The target is a bacterial DUF86 domain-containing protein: MSNHEIIESLDWITECIGLIRERFAKIRVPDDFVLTPEGITLLDAISMRLQVIGETVKQIQKTNPAFLQSDASIDWDKIVRFRDLVSHHYEHIDHEIVFDICHTHIPKLGEVIRSMRMALSQNGIFPSQ

The starting design is a 63-residue minibinder: MSEAAREQARRLRAAENIDQVLEIMMAIYELQPKEGKLTPEEVAELKRLMHEVLNEIRRRAAQ

Computed backbone of the complex, before any changes:
């Protein structure tokens, strides 16, 4: 994957994070996801964006593993493993876990992705291979 | 309950935070589809335990 393709992937992840945060702003507690049809719709929409993020991270990890390893503050393997869980379409995605991901992990991921994107835009500092 | 299921139950009871519970949940579901090591009934019981543990962790964090 070229540096240009990595930048496009990071922009895509940033867009997904924005959609997740916008949707999650309507949720106050984990049970809000499951008590109403509107909450269930938000849960599904957020879960789909989390799957897209995980797939995009998986593609970067597969083709440019050194790029992701430059940031040790994010557990990239866990993001990919969560995507694998969602992609198997098992009914075991727990709404309390989705709430925790959105509340605790998404803001940090957004900051890290933004930082990586800015670094690449300035000079292509990270090697592609 | 099988030994594989008992091991995940031990991990859940020892979990101190939601990130540890997430890791255990991913392990439970990875064991079910690929390894055949957990029955649907065992997964359901582990899910009930997981919810109890999540609620306890959240209660402590609210204090």
């Amino acid at each position: 994957m070229s540096n240009h393709e990595i930048i496009e992937s990071l922009d895509w992840i940033t867009e997904c994070i924005g959609l997740i945060r916008e949707r999650f702003a309507k949720i106050r507690v984990p049970d809000d996801f499951v008590l109403t049809p509107e909450g269930i719709t938000l849960l599904d929409a957020i879960s789909m964006r989390l799957q897209v993020i995980g797939e995009t991270v998986k593609q970067i990890q597969k083709t440019n593993p050194a790029f992701l390893q430059s940031d040790a503050s994010i557990d990239w393997d866990k993001i990919v493993r969560f995507r694998d869980l969602v992609s198997h379409h098992y009914e075991h995605i727990d709404h309390e876990i989705v709430f925790d991901i959105c509340h605790t992990h998404i803001p940090k991921l957004g900051e890290v992705i933004r930082s990586m994107r800015m670094a690449l835009s300035q000079n292509g500092i990270f090697p592609s291979q | 309950m099988s030994e594989a299921a008992r091991e995940q139950a031990r991990r859940l009871r020892a979990a101190e935070n939601i990130d540890q519970v997430l890791e255990i949940m991913m392990a439970i579901y990875e064991l079910q589809p690929k390894e055949g090591k957990l029955t649907p009934e065992e997964v359901a019981e582990l899910k009930r335990l997981m919810h109890e543990v999540l609620n306890e962790i959240r209660r402590r964090a609210a204090q």

The site is a mostly helical surface of the target, mixing basic residues (Lys78, Arg81), acidic ones (Asp94, Glu96, Asp100), hydrophobic ones (Phe82, Leu85, Ile97, Ile101) and several histidines. All structures and outcomes here are model predictions, so experiments could tell a different story. Each variant is made from, and compared with, the best design so far, called the template.

## Met25Tyr

Met25Tyr, in binder helix 2, outperforms the start in silico and becomes the template. The start has no reliable docked position, so there are no old contacts to compare. Tyr25 lies against target Phe82, Leu85, Asp94 and Ile97 and hydrogen-bonds to the backbone of His92 and Asp94. A ring that covers hydrophobic surface, tipped with a hydroxyl that fixes its orientation, plausibly anchors the binder.

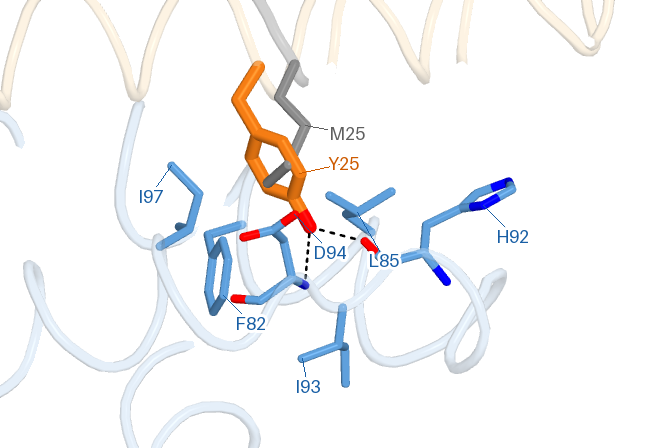
Met25Tyr, with the old side chain gray, the new one orange, and target residues including Phe82, Leu85, Asp94 and Ile97 blue. These views use one predicted model apiece and draw its polar contacts as dashes; a bond that most other predictions lack is treated as absent in the text.

## Leu54Lys and Arg58Glu

Leu54Lys with Arg58Glu, both in helix 3, gives a large predicted loss. In the template, Leu54 touches target Glu96, while Arg58 forms salt bridges with Glu96 and Asp100 and hydrogen-bonds to the Glu96 backbone. The variant cannot be placed confidently. Repulsion between Glu58 and those acids is a likely cause, though the edits are not separated.

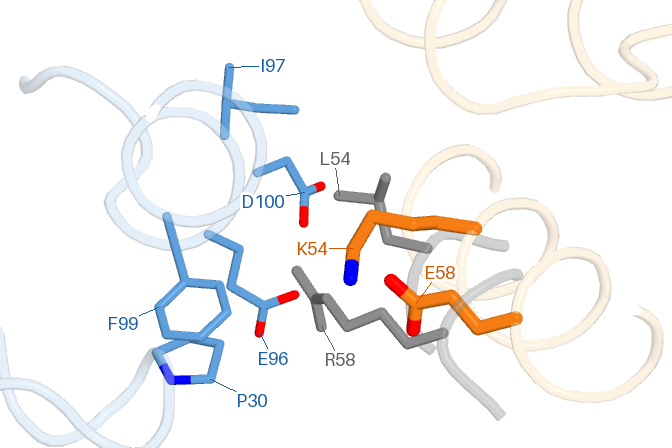
Leu54Lys and Arg58Glu near target Glu96, Ile97 and Asp100.

## Ile18Phe

With Ile18Phe, in helix 2, the binder is predicted to bind much more tightly. Isoleucine reaches only target Asp100, whereas phenylalanine also meets Ile97, Ile101 and His105, apparently filling a partly hydrophobic patch. Binder Met26 also picks up target Leu85. The edit is kept.

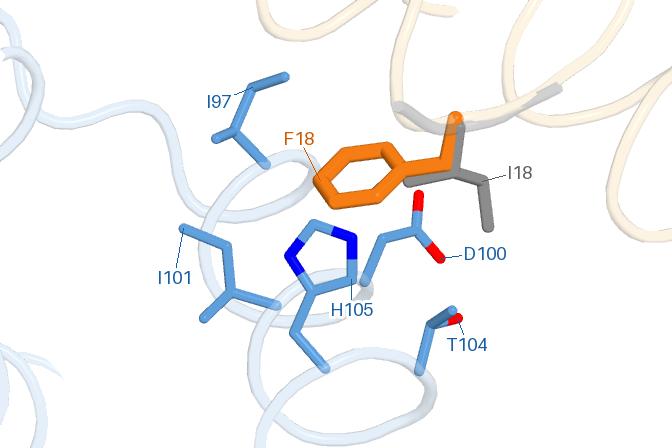
Ile18Phe with target Ile97, Asp100, Ile101 and His105.

## Arg58Met

Arg58Met underperforms badly in silico. Methionine is long but uncharged, so it cannot replace the salt bridges to target Glu96 and Asp100, and no dependable binding mode remains. Simply removing arginine's charged head seems to be costly, even without reversing the charge.

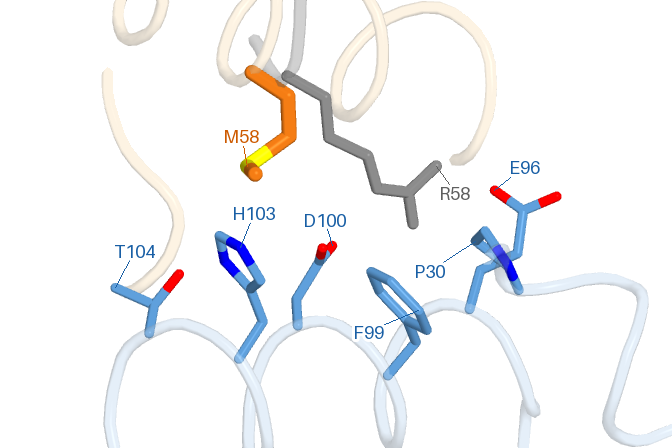
Arg58Met beside target Glu96, Phe99 and Asp100.

## Pro33Val

Pro33Val is expected to help and is carried forward. Neither residue touches the target consistently here. Elsewhere, binder Asp19 gains a salt bridge to target Lys78, binder Glu23 settles against Lys78 but near the like-charged Asp75, and binder Tyr29 leaves target His92. Proline lacks a backbone NH, so replacing it may let helix 2 adjust, an indirect effect.

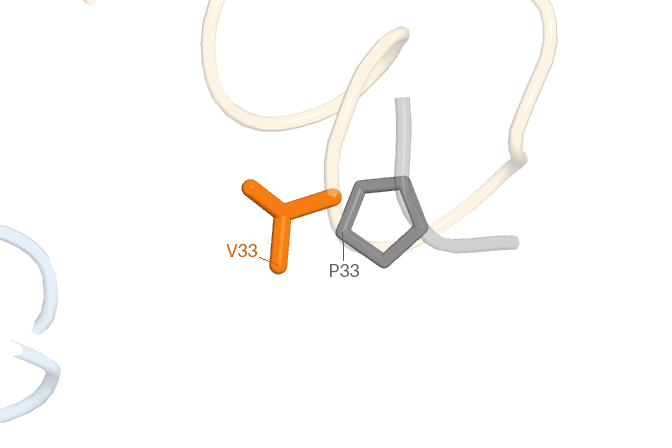
Pro33Val, with no target residue near enough to draw.

## Glu23Gln and Met26Arg

Combining Glu23Gln and Met26Arg makes the modelled interface deteriorate sharply, leaving the docking uncertain. On helix 2 of the template, Glu23 pairs with target Lys78 and Arg81, and Met26 rests against those two plus Phe82 and Leu85. Removing an acid and adding a base beside this positive patch probably spoils the charge match, but each edit's share is unknown.

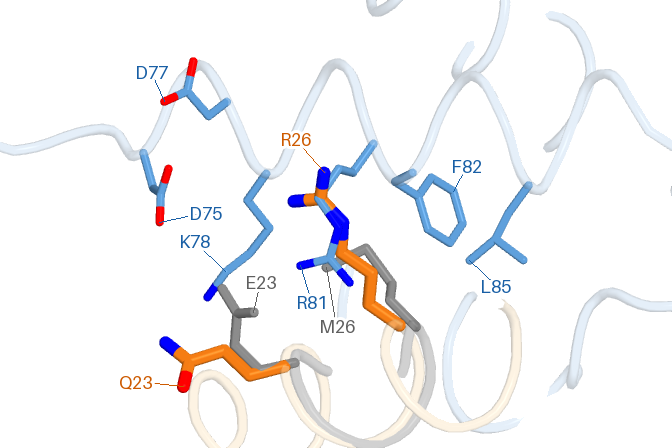
Glu23Gln and Met26Arg, overlaid on the template's pose, near target Lys78, Arg81 and Phe82.

## Ala27Asp and Asn55Arg

Ala27Asp plus Asn55Arg brings a predicted gain, and both join the template. Two glancing contacts become salt bridges: Asp27 in helix 2 with target Arg81, and Arg55 in helix 3 with target Glu96. Binder Tyr29 and Val33 also gain contact with target His92, while binder Glu23 moves away from target Asp75 and Lys78. Both new charges complement their surroundings, so either could be responsible.

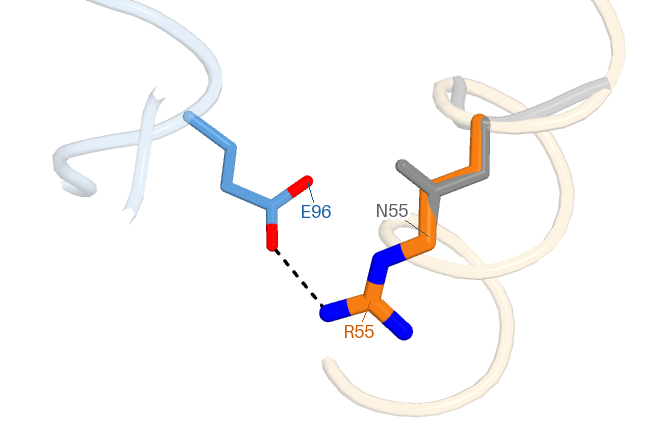
Asn55Arg with target Glu96.

## Phe18Val and Leu54Phe

The variant carrying Phe18Val and Leu54Phe is predicted to bind far more weakly. Val18 keeps only target Asp100, giving up Ile97, Ile101 and His105. Phe54 adds target Ile97 to its Glu96 contact, but binder Tyr25 loses target Asp94 and binder Leu22 loses target Lys78. The lost ring at 18, the added bulk at 54, or both could be to blame.

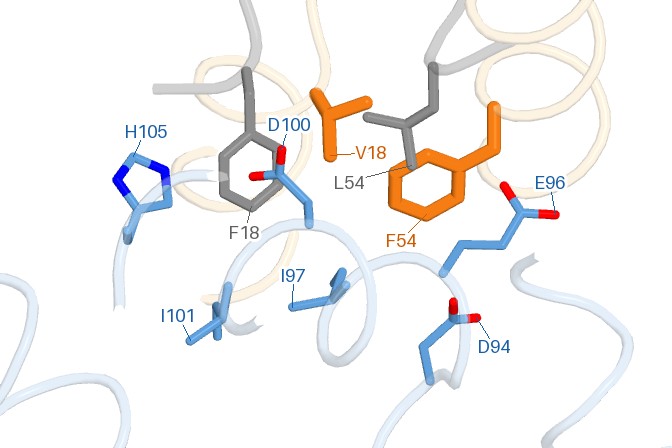
Phe18Val and Leu54Phe among target Glu96, Ile97, Asp100 and Ile101.

## Phe18Tyr and Met26Tyr

Together, Phe18Tyr and Met26Tyr are expected to hurt substantially. Tyr18 touches target Asp100 and Thr104 but no longer Ile97, Ile101 or His105. Tyr26 retains methionine's partners and adds hydrogen bonds to the backbone of target Lys78 and Phe82, and a few contacts appear elsewhere. One reading is that the hydroxyl displaces ring 18 at a cost exceeding those gains, although Tyr26 may also contribute.

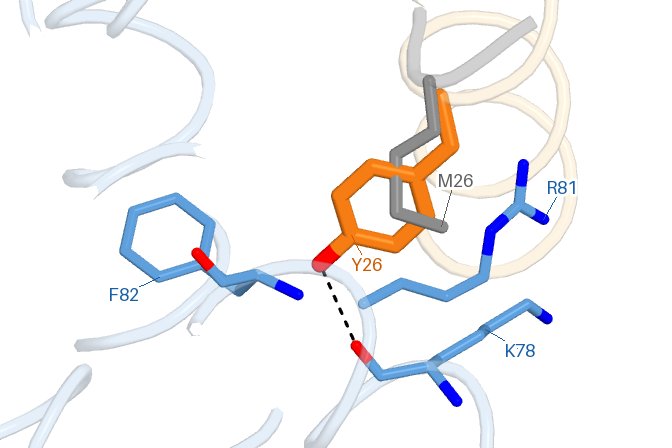
Met26Tyr with target Lys78, Arg81 and Phe82.

## Arg58Leu

Arg58Leu produces a large predicted loss. Leucine finds target Phe99 and His103 but forfeits the polar bonds to Glu96 and Asp100, and binder Tyr29 and Val33 come off target His92. Nonpolar contact appears to be a poor substitute for charge pairing here.

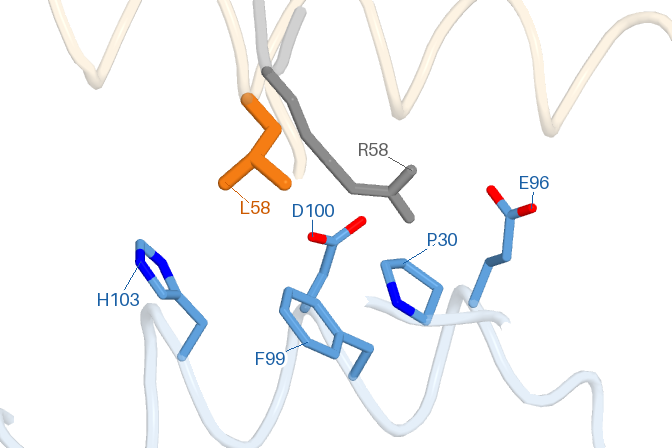
Arg58Leu near target Glu96, Phe99, Asp100 and His103.

## Tyr25Met and Leu54Val

Tyr25Met with Leu54Val strongly underperforms the template in silico. Met25 touches only target Ile97, losing tyrosine's other packing and both backbone hydrogen bonds, and binder Tyr29 and Val33 lose target His92. Val54 still contacts target Glu96. That points toward position 25, without clearing the second edit.

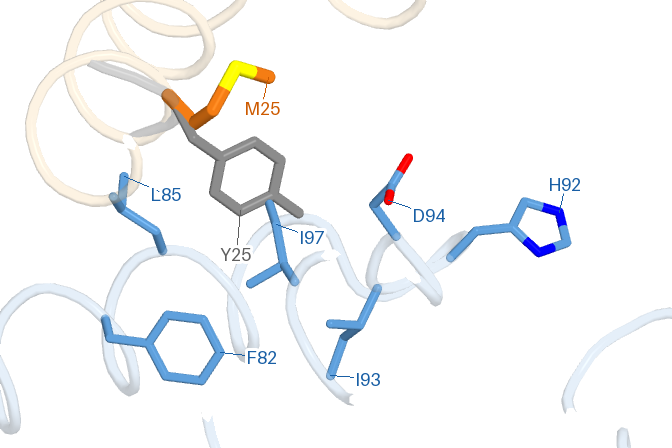
Tyr25Met with target Phe82, Leu85, His92, Asp94 and Ile97.

## His51Asn

With His51Asn, in helix 3, the modelled interface deteriorates markedly. Asparagine preserves the hydrogen bond to target Asp94 and the contact with Glu96, but loses histidine's packing against Asp94. Binder Leu54 gains target Ile97. The ring may matter for fit, but such small changes do not explain so large a loss.

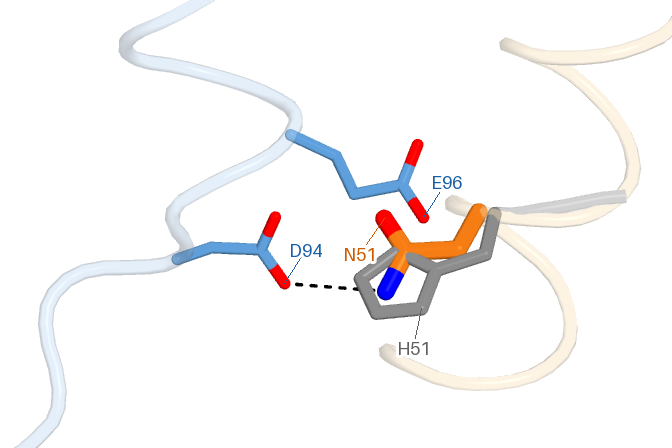
His51Asn beside target Asp94 and Glu96.

## Leu54Ile

Leu54Ile is predicted to weaken binding. The side chain trades contact with target Glu96 for Ile97. Isoleucine branches closer to the backbone and is less favorable in helices, so shape or helix stability may account for the difference.

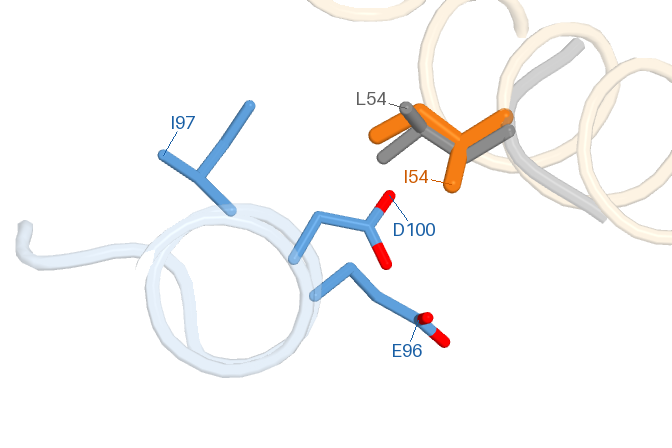
Leu54Ile with target Glu96, Ile97 and Asp100.

## Phe18Arg

Phe18Arg is expected to hurt a great deal. Arginine forms a salt bridge with target Asp100 but abandons Ile97, Ile101 and His105. Despite the nearby acid, this position seems to need hydrophobic coverage more than charge.

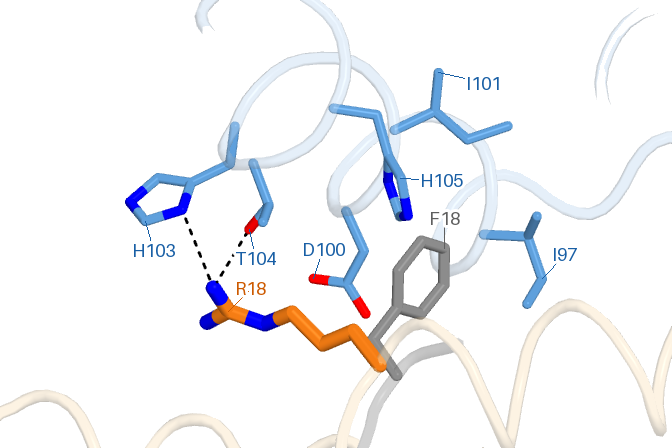
Phe18Arg near target Ile97, Asp100, Ile101 and His105.

## Val33Leu

Val33Leu leaves predicted binding about the same, so valine stays. Both side chains lie against target His89 and His92, suggesting that either size is adequate. An added contact between binder Met26 and target Leu85 brings no evident benefit.

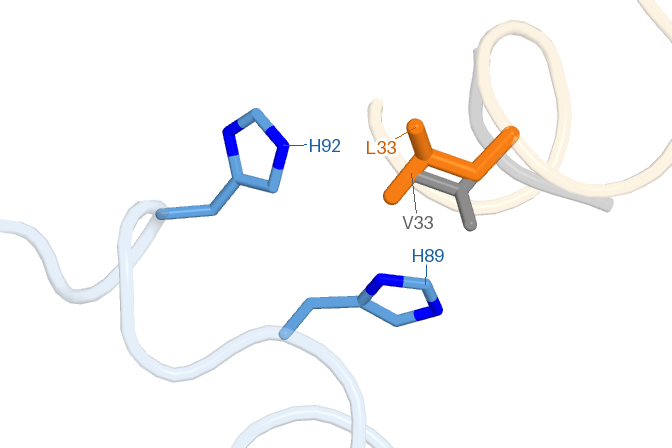
Val33Leu with target His89 and His92.

## Phe18Pro

Phe18Pro causes a steep predicted loss. Of the ring's target partners, proline retains just Asp100, and it may also disturb helix 2. Binder Asp19 loses its hydrogen bond to target His105, and binder Tyr29 and Val33 leave target His92. New contacts from binder Leu22 and Glu23 do not compensate.

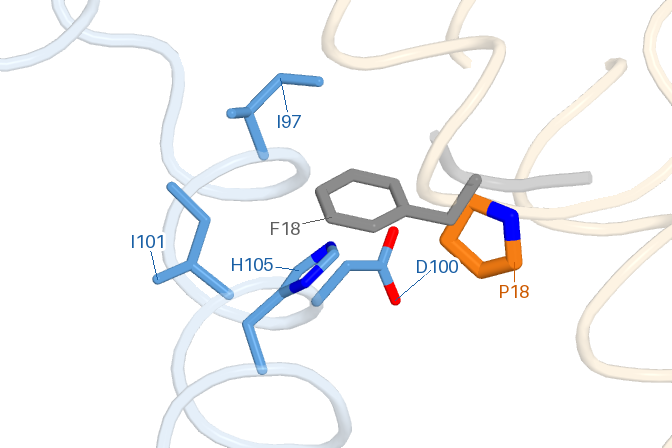
Phe18Pro with target Ile97, Asp100, Ile101 and His105.

## Lys47Ser

Lys47Ser is essentially neutral in silico and is not kept. This helix 3 lysine only grazes target His92 and Asp94, and serine makes no lasting contact, as might be expected at the rim of an interface. Binder Val33 loses target His92 without apparent cost.

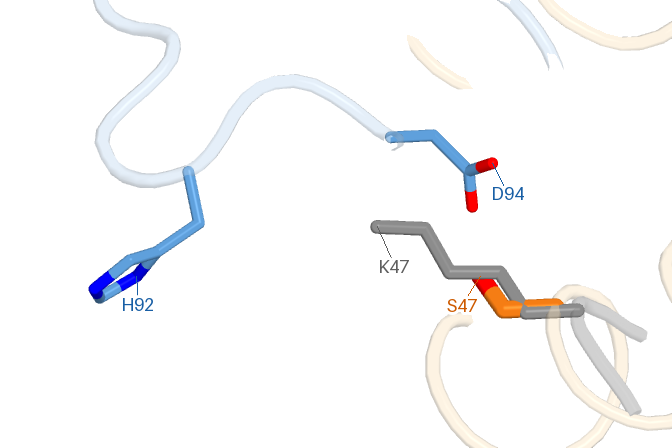
Lys47Ser near target His92 and Asp94.

## Met26Leu and Val43Ala

With Met26Leu and Val43Ala, the modelled interface improves, and both are kept. Leu26 meets target Lys78, Arg81 and Phe82 just as methionine does, while position 43 in helix 3 has no consistent target contact either way. Binder Tyr29 gains a hydrogen bond to target Asp84, and binder Glu23 returns to target Lys78, close to Asp75. Leucine's lower flexibility might help, but the contacts do not settle which edit matters.

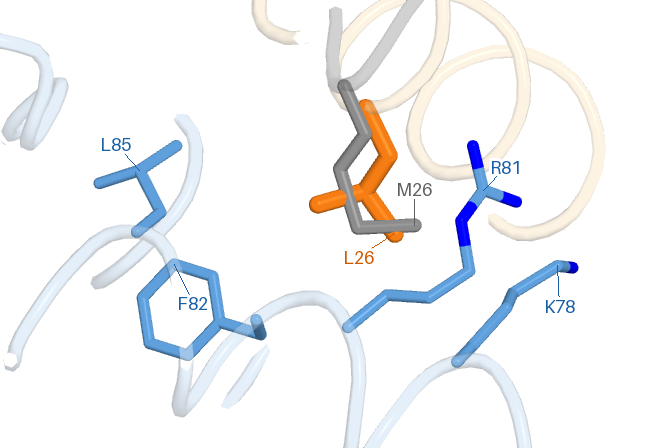
Met26Leu with target Lys78, Arg81, Phe82 and Leu85.

## What the predictions favor

The best design carries Ile18Phe, Met25Tyr, Met26Leu, Ala27Asp, Pro33Val, Val43Ala and Asn55Arg. It has a confidently modelled interface and far outperforms the start in silico.

Its sequence is: MSEAAREQARRLRAAENFDQVLEIYLDIYELQVKEGKLTPEEAAELKRLMHEVLREIRRRAAQ

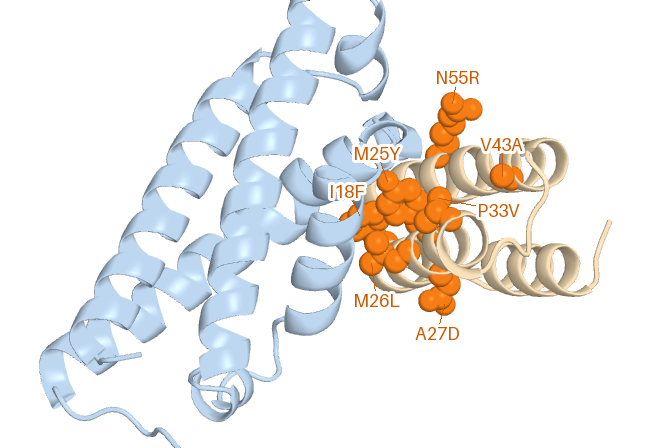
The whole final complex, with the target pale blue, the binder pale orange, and side chains that differ from the start as orange spheres.

The predictions favor two aromatic anchors on binder helix 2. Phe18 covers target Ile97, Ile101 and His105, while Tyr25 combines packing against target Phe82, Leu85 and Ile97 with backbone hydrogen bonds. Around them, a nonpolar side chain such as leucine suits position 26, and valine or leucine suits 33.

They also favor opposite charges on the two helices. Acids on helix 2 (Glu23, Asp27, Glu30) face the target's Lys78 and Arg81, while Arg55 and Arg58 on helix 3 face its Glu96 and Asp100. Of these charges, only Arg58 is tested alone. Nearby on the binder, histidine is preferred to asparagine at 51, and leucine to isoleucine at 54.

The changes to avoid, by these predictions, are shrinking Phe18 or making it polar, returning to methionine at 25 or proline at 33, removing the positive charge at 58, and making the 23/26 pair more positive. Variants that give up an anchor fare poorly in the models even when they gain contacts elsewhere.